# An antibody Fv against a resolvase HTH domain protein

A phenylalanine at the very end of the target chain was the most distinctive residue of the site, lying among residues of both the heavy and light domains of the starting antibody Fv. The target was a resolvase HTH domain-containing protein from unclassified Candidatus Saccharibacteria, possibly a single domain of it. All structures and outcomes below were predicted by a model, and none was tested experimentally.

Target sequence: MTIKKAIGRPPKVDMKTIYKLADALQHSSTVSDACRHANISRDTYYRYLNSEPVFKERMETAKANQYRLVSFMTLF

Starting Fv: VH: QVQLVQSGAEVKKPGSSVKVSCKASGGSSSNYLVSWVRQAPGQGLEWMGGIIPSLGKTNYAQKFQGRVTITADESTSTAYMELSSLRSEDTAVYYCARLELRPGTELKAYWGRGTLVTVSS VL: DIQMTQSPSTLSASVGDRVTITCRASEGINDNLAWYQQKPGKAPKLLIYKASTLLSGVPSRFSGSRSGTEFTLTISSLQPDDFATYYCQQYYGNEATFGGGTKVEIK

Predicted starting complex, target first:
């Protein structure tokens, strides 16, 4: 896992924001809903997705977990 | 709040089929599953199967494999359960249940009121 | 398939009692167990999933626990609204199975 540090001013997207985004993505099928939940713009989301490898990995992992419904397939 | 509206009670003859509908109103999530559970008079609960429409995934209880078909029409927010080759022991209340995954780890569960299907000669 | 043995089948209790209902799975199911409440003429209501997680809006007097393949529903202080039939259900395998139910009646 390759990690790059943000350069310059403190990042707009901190770990709290990353956790909120990841949580929303694994429970939602849209990036728009996730961004709304985490209080960031879609533009900020895609900028970080394209420039920050650790951010990208966490978002892709959360999207892969979208199939979480399968673990409830026989619930009820 | 989501409401599940099931089709009305039916009286069927042995050997026929029944198709019960379950329409969700007020729902907006595309990340959901629908399950079908039945209960014969005075008896416990019996899982029949379910569907995750966004994944095209269905599972059926082995007991009903070959007799049950579960489908969904996402454009009308309606799920269907069809049971063929009906017998008197299929007399039961048929429930649909819907599970939605919401943002913020929120899990929401909704049930229909049930559809009585009576199979008699 | 995975059998769920639920006990007792009937339980008489008074308001304020601590009530315990158990289910045993015939094989390992991890935490993939749910508890339901059902009143006559009504659809079942999901109370607990993942063995111990309460659904939003379920009173905190309900709790669930696991020890190996044995699962317990506890009502810490029974209320009048709690007289009902309770079912456990495993959702680990390719098909669900319910326990036989426990009817909680007024003593």
């Amino acid at each position: 896992m390759t990690i790059k540090k943000a350069i310059g001013r403190p990042p707009k997207v901190d770990m709290k924001t990353i956790y909120k985004l990841a949580d929303a993505l694994q429970h939602s099928s849209t990036v728009s809903d996730a961004c709304r939940h985490a209080n960031i713009s879609r533009d900020t989301y895609y900028r970080y997705l394209n420039s920050e490898p650790v951010f990208k990995e966490r978002m892709e992992t959360a999207k892969a977990n979208q199939y979480r419904l399968v673990s409830f397939m026989t619930l009820f | 709040q989501v409401q599940l509206v099931q089709s009305g009670a039916e009286v069927k003859k042995p050997g026929s089929s029944v198709k019960v509908s379950c329409k969700a109103s007020g729902g907006s999530s595309s990340n959901y599953l629908v399950s079908w559970v039945r209960q014969a008079p005075g008896q416990g609960l019996e899982w029949m199967g379910g569907i995750i429409p966004s994944l095209g995934k269905t599972n059926y209880a082995q007991k009903f494999q070959g007799r049950v078909t579960i489908t969904a029409d996402e454009s009308t927010s309606t799920a269907y359960m069809e049971l063929s080759s009906l017998r008197s022991e299929d007399t039961a209340v048929y429930y649909c249940a819907r599970l939605e995954l919401r943002p913020g780890t929120e899990l929401k569960a909704y049930w229909g009121r049930g559809t009585l299907v009576t199979v008699s000669s | 398939d995975i059998q769920m043995t639920q006990s007792p089948s009937t339980l008489s209790a008074s308001v304020g009692d601590r009530v315990t209902i158990t289910c045993r799975a015939s094989e390992g199911i991890n935490d993939n167990l749910a508890w339901y409440q059902q009143k006559p003429g009504k659809a079942p209501k999901l109370l607990i999933y993942k063995a111990s997680t309460l659904l939003s809006g379920v009173p905190s007097r309900f709790s669930g626990s696991r020890s190996g393949t044995e699962f317990t529903l506890t009502i810490s202080s029974l209320q009048p609204d709690d007289f009902a039939t309770y079912y456990c259900q495993q959702y680990y395998g390719n098909e669900a199975t319910f326990g036989g139910g426990t009817k909680v009646e007024i003593k």

Residues were numbered sequentially along each chain, not by an antibody scheme. The site comprised a helical surface and the target's tail, M73 to F76. Each mutant was compared with the parent sequence, meaning the best design up to that point.

## CDR-H1 and CDR-H3 along the target helices

Heavy N31L replaced a CDR-H1 asparagine that only grazed target Q26, H27 and L69. Predicted binding held steady, and the parent sequence was kept. The leucine packed against target Q26, N65 and L69, and light L46 gained contact with target F76, but this extra packing brought no evident benefit.

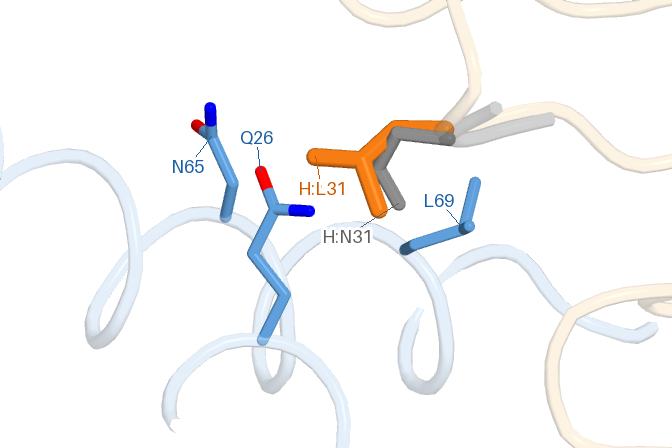
Heavy N31L beside target Q26, N65 and L69, with the old side chain in gray, the new one in orange and target residues in blue. Throughout, dashed lines are the polar contacts of just the one model drawn; the text goes by what most predictions agree on, which may be fewer bonds.

Heavy L101M and G104L were made together in CDR-H3, where L101 had rested on target R68 and L69 and G104 had made no steady contact. The pair helped predicted binding and became the parent sequence. M101 added target N65 and F72 and a backbone hydrogen bond to Q26, while L104 reached target R58. Heavy P103 also gained target Y19 and D23, and heavy L55 gained target Q66. Broader coverage of the helices probably explained the gain, although neither mutation could be credited alone.

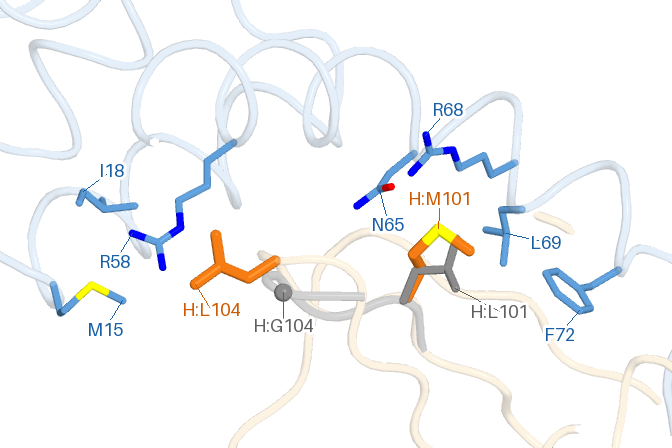
Heavy L101M and G104L with target M15, I18, R58, N65, R68, L69 and F72.

Heavy Y32P and L33F altered adjacent CDR-H1 residues. Y32 had brushed target L69, whereas L33 had packed against target L69, F72 and F76. The mutant was predicted to bind more loosely and was discarded. The model could not place it reliably on the target. Proline may have distorted the loop, or phenylalanine may have crowded a hydrophobic patch that leucine already fitted.

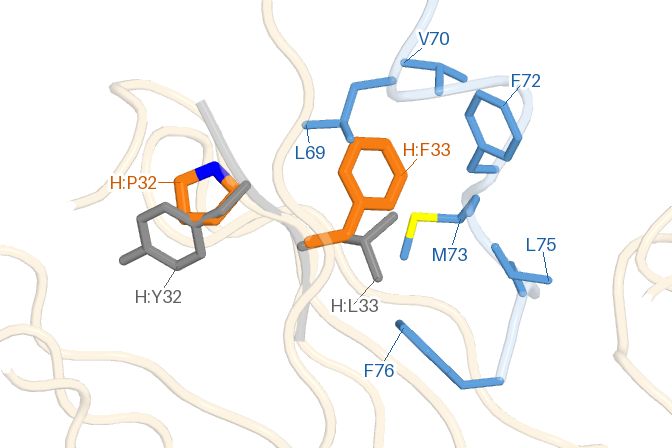
Heavy Y32P and L33F laid onto the parent's pose, with target L69, V70, F72, M73, L75 and F76.

Heavy N31I replaced the asparagine, which in this parent lay against target Q26. The predicted effect was favorable, and the mutation was carried forward. Isoleucine contacted target H27, N65, Q66 and L69, probably covering L69 and the nonpolar parts of its polar neighbors. Because leucine had been tested before CDR-H3 changed, its neutral result could have reflected either side-chain shape or background.

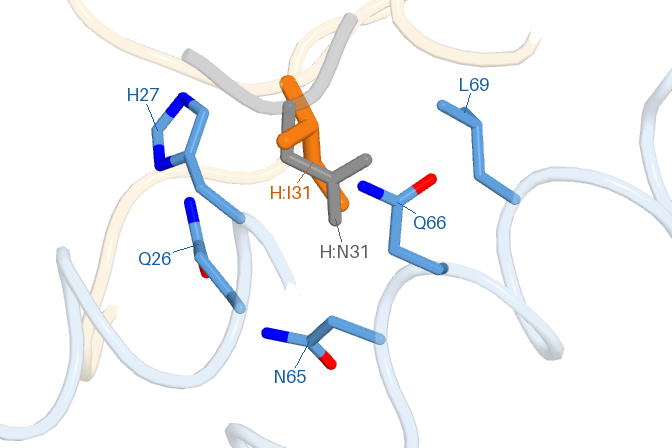
Heavy N31I with target Q26, H27, N65, Q66 and L69.

## Around the target's C-terminal tail

Heavy A109N changed a CDR-H3 alanine lining the pocket for target F76. Modelled binding dropped, and the mutant was set aside. Asparagine still touched F76, but light L46 lost that contact and heavy K57 lost target M73. A larger, polar amide was probably a poor neighbor for the enclosed aromatic ring.

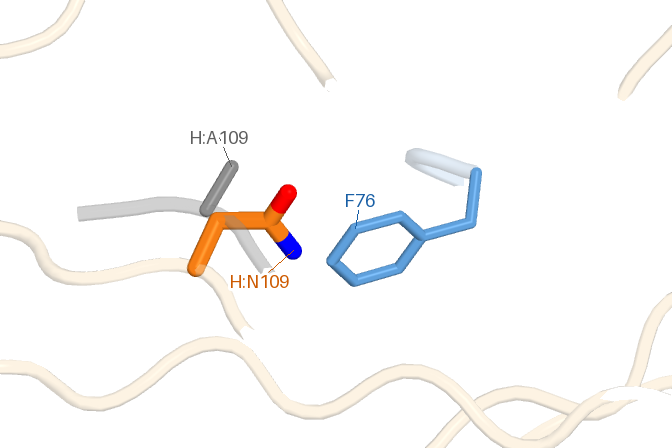
Heavy A109N beside target F76.

Heavy G50I added a side chain in CDR-H2, where glycine had made marginal contact with target M73. The change hurt predicted binding severely and was not kept. Isoleucine packed against M73, but heavy I52 lost target L69 and M73, and heavy S35 lost its hydrogen bond to the target L75 backbone. Glycine had apparently left room that the tail needed.

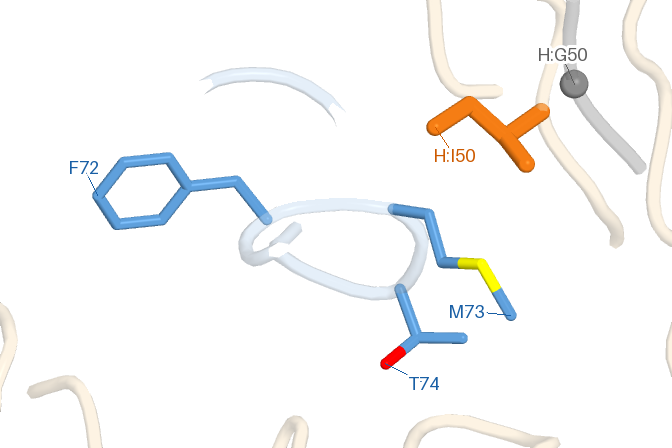
Heavy G50I with target F72, M73 and T74.

Heavy I51R in CDR-H2 was combined with light N94L in CDR-L3. The original residues had only skimmed target M73 and T74, respectively. In the model, the mutant was about indistinguishable from the parent sequence, which stayed. Both replacements remained peripheral, which probably explained the tolerance, while heavy L33 exchanged target F72 for M73.

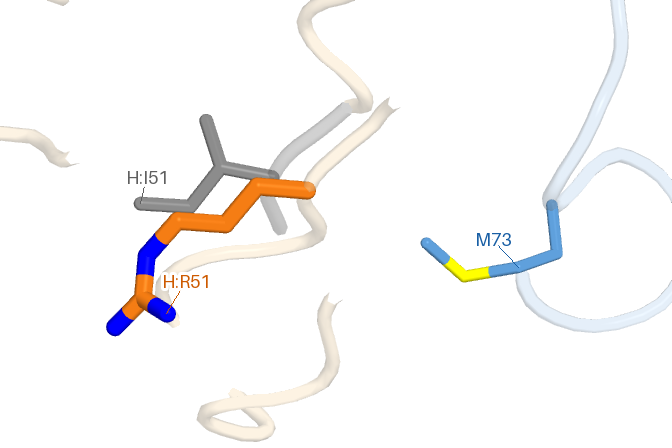
Heavy I51R near target M73.

Heavy L99F was paired with light Y49H. L99, in CDR-H3, had contacted target F72, L75 and F76, and the framework residue Y49 had lain against target F72. The predicted effect was strongly unfavorable, and both were dropped. No dependable complex emerged. Crowding at heavy 99 or poorer aromatic packing at light 49 could have been responsible, but this mutant did not separate them.

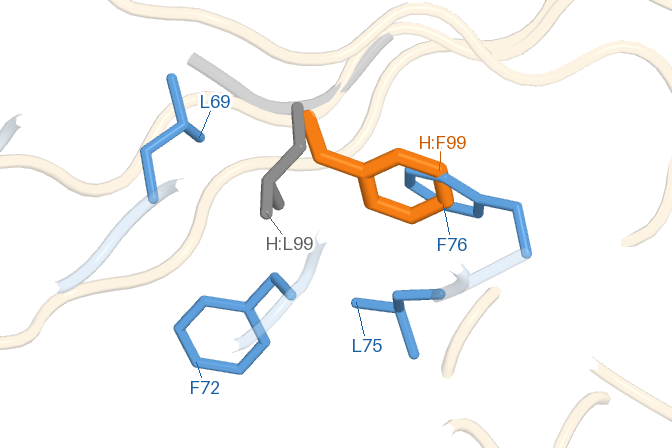
Heavy L99F laid onto the parent's pose, with target L69, F72, L75 and F76.

## Heavy-chain loops between the helices and the tail

Heavy Y32W and P103L replaced a tyrosine at the fringe of target L69 and a CDR-H3 proline seated on target Y19, A22, D23 and Q26. Predicted binding fell sharply, and the parent sequence was retained. W32 remained marginal, and L103 no longer reached target Y19. Heavy M101 lost its hydrogen bond to target Q26, heavy L104 lost target I18, and heavy L33 traded target F76 for M73. The proline's rigidity may have supported the loop, although the tryptophan could also have done harm.

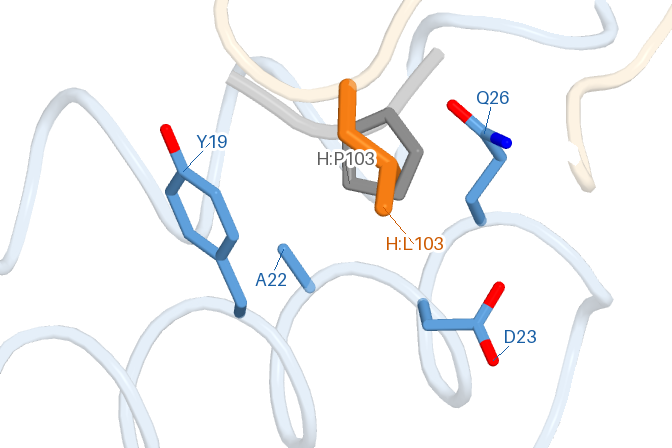
Heavy P103L with target Y19, A22, D23 and Q26.

Heavy L99Y put a phenolic ring in place of the leucine that met target F72, L75 and F76. The change badly hurt predicted binding and was rejected. The model found no convincing binding arrangement, suggesting that this hydrophobic cluster could not accommodate the ring, its hydroxyl, or both.

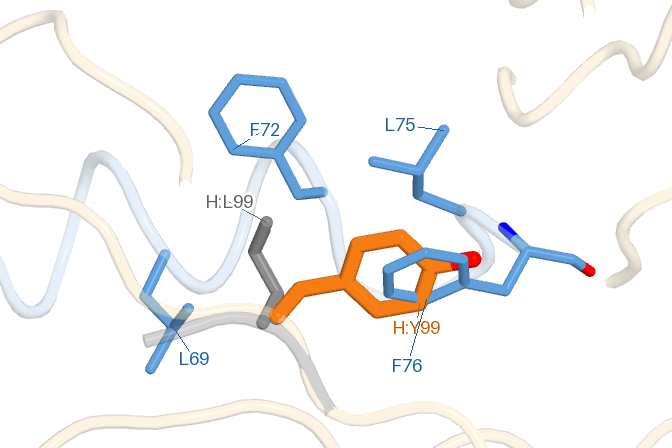
Heavy L99Y laid onto the parent's pose, with target L69, F72, L75 and F76.

Heavy S30T and I31L were conservative CDR-H1 mutations. S30 had grazed target Q26 and H27, and I31 had covered target H27, N65, Q66 and L69. The mutant was expected to bind about as well as the parent sequence and did not replace it. T30 stayed peripheral, L31 exchanged target H27 for Q26, and light L46 lost target F76. In this background, either aliphatic residue seemed to serve at position 31.

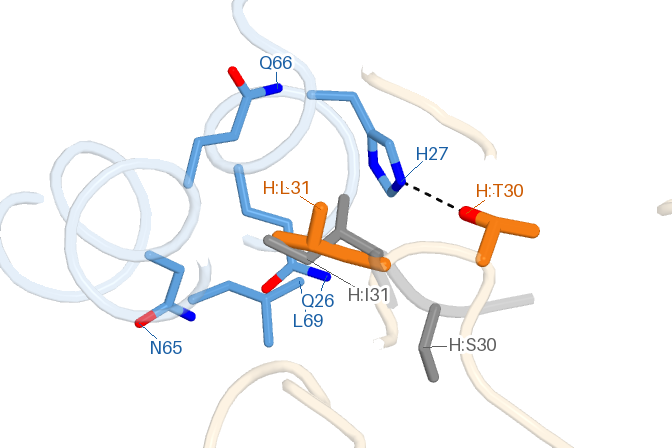
Heavy S30T and I31L with target Q26, H27, N65, Q66 and L69.

Heavy L99F was then made alone, again replacing the leucine against target F72, L75 and F76. The computed effect was highly unfavorable, and leucine was kept. The complex again could not be modelled with confidence, so light Y49H was not needed to explain the earlier loss. As phenylalanine lacks tyrosine's hydroxyl, ring bulk was the likelier problem at this position.

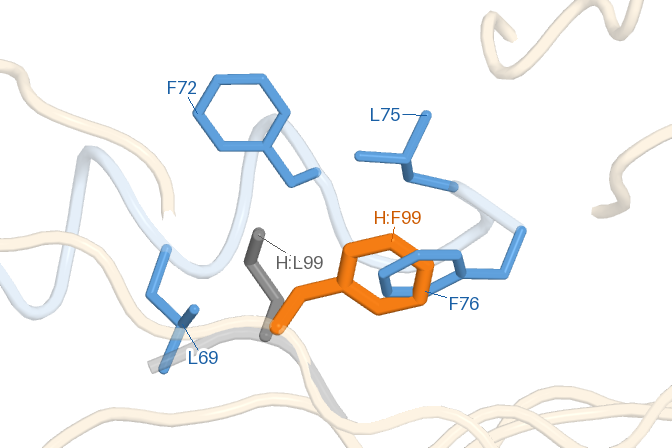
Heavy L99F alone, laid onto the parent's pose, with target L69, F72, L75 and F76.

## The CDR-H3 loop

Heavy T105G removed a side chain that had no persistent target contact. Predicted binding rose markedly, and the mutant became the parent sequence. Glycine itself only brushed target T61, N65 and R68, but the backbones of heavy R102 and P103 formed hydrogen bonds to target N65. Heavy M101 gave up target F72 and its bond to Q26, and heavy L104 left target A22. Glycine permits backbone angles that threonine disfavors, and probably let the loop settle differently against the helix.

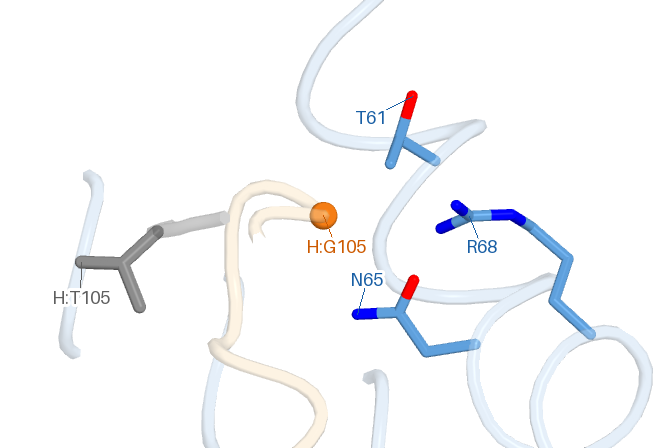
Heavy T105G with target T61, N65 and R68.

Heavy M101L and L104G restored the starting residues at both positions. M101 had contacted target N65, R68 and L69, and L104 had contacted target R58. The reversion greatly weakened predicted binding and was discarded. L101 kept the same partners, whereas G104 lost target R58 and only grazed T61. This pointed toward position 104, perhaps through lost packing or excess flexibility from adjacent glycines, but the two mutations were never separated.

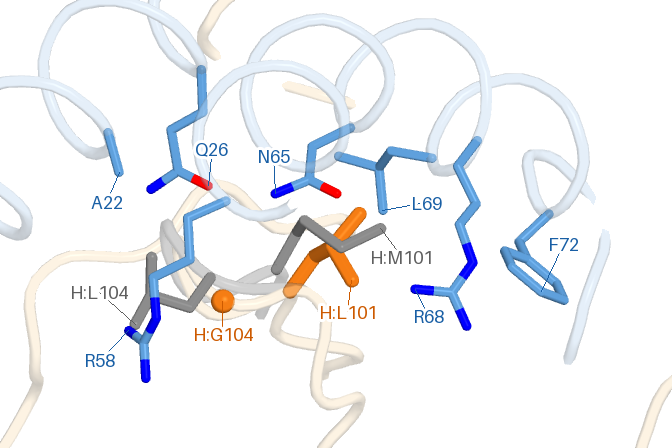
Heavy M101L and L104G with target A22, Q26, R58, N65, R68, L69 and F72.

Heavy R98L replaced an arginine at the base of CDR-H3 that scarcely touched target F76. Modelled binding was about the same, and the parent sequence was kept. Leucine was equally remote from F76, so the added hydrophobicity probably had nothing on the target to cover.

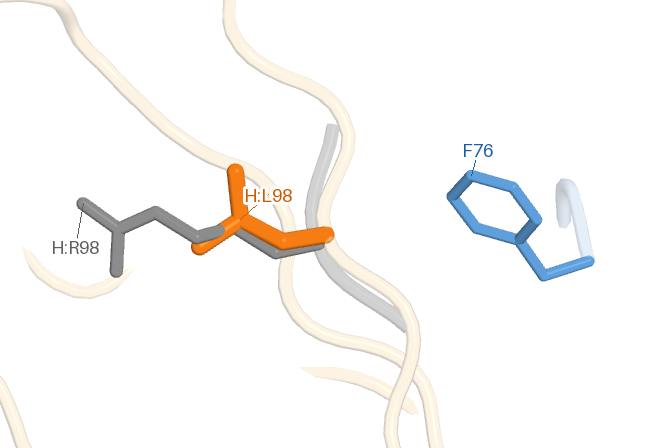
Heavy R98L near target F76.

## The interface as a whole

The best design carried heavy N31I, L101M, G104L and T105G, with the light chain unchanged. It had a confidently modelled interface and was predicted to bind far better than the starting Fv.

Final Fv: VH: QVQLVQSGAEVKKPGSSVKVSCKASGGSSSIYLVSWVRQAPGQGLEWMGGIIPSLGKTNYAQKFQGRVTITADESTSTAYMELSSLRSEDTAVYYCARLEMRPLGELKAYWGRGTLVTVSS VL: DIQMTQSPSTLSASVGDRVTITCRASEGINDNLAWYQQKPGKAPKLLIYKASTLLSGVPSRFSGSRSGTEFTLTISSLQPDDFATYYCQQYYGNEATFGGGTKVEIK

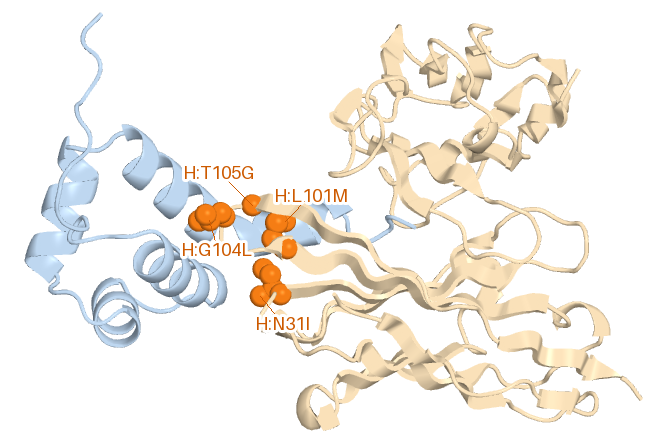
The final complex, with the target in pale blue, the binder in pale orange and side chains that differ from the start as orange spheres.

At the tail, the predictions favored preserving the starting pocket. Target F76 was enclosed by nonpolar and aromatic residues, including heavy V37, A97, L99, A109 and W111 and light Y36, L46 and F98. Heavy S35 and light Y36 and Q89 hydrogen-bonded to the tail's backbone. The model preferred leucine to an aromatic ring at heavy 99, alanine to asparagine at heavy 109, and glycine to isoleucine at heavy 50.

Along the helices, the predictions favored an aliphatic residue at heavy 31 over target L69, heavy M101 and L104 together spanning target R58 to L69, and glycine at heavy 105, which accompanied backbone hydrogen bonds to target N65. They also supported keeping heavy Y32, L33 and P103, although these were changed only in pairs. Overall, this target appeared to reward nonpolar coverage of its helices and a CDR-H3 able to lie close to them, and to penalize added bulk around its tail.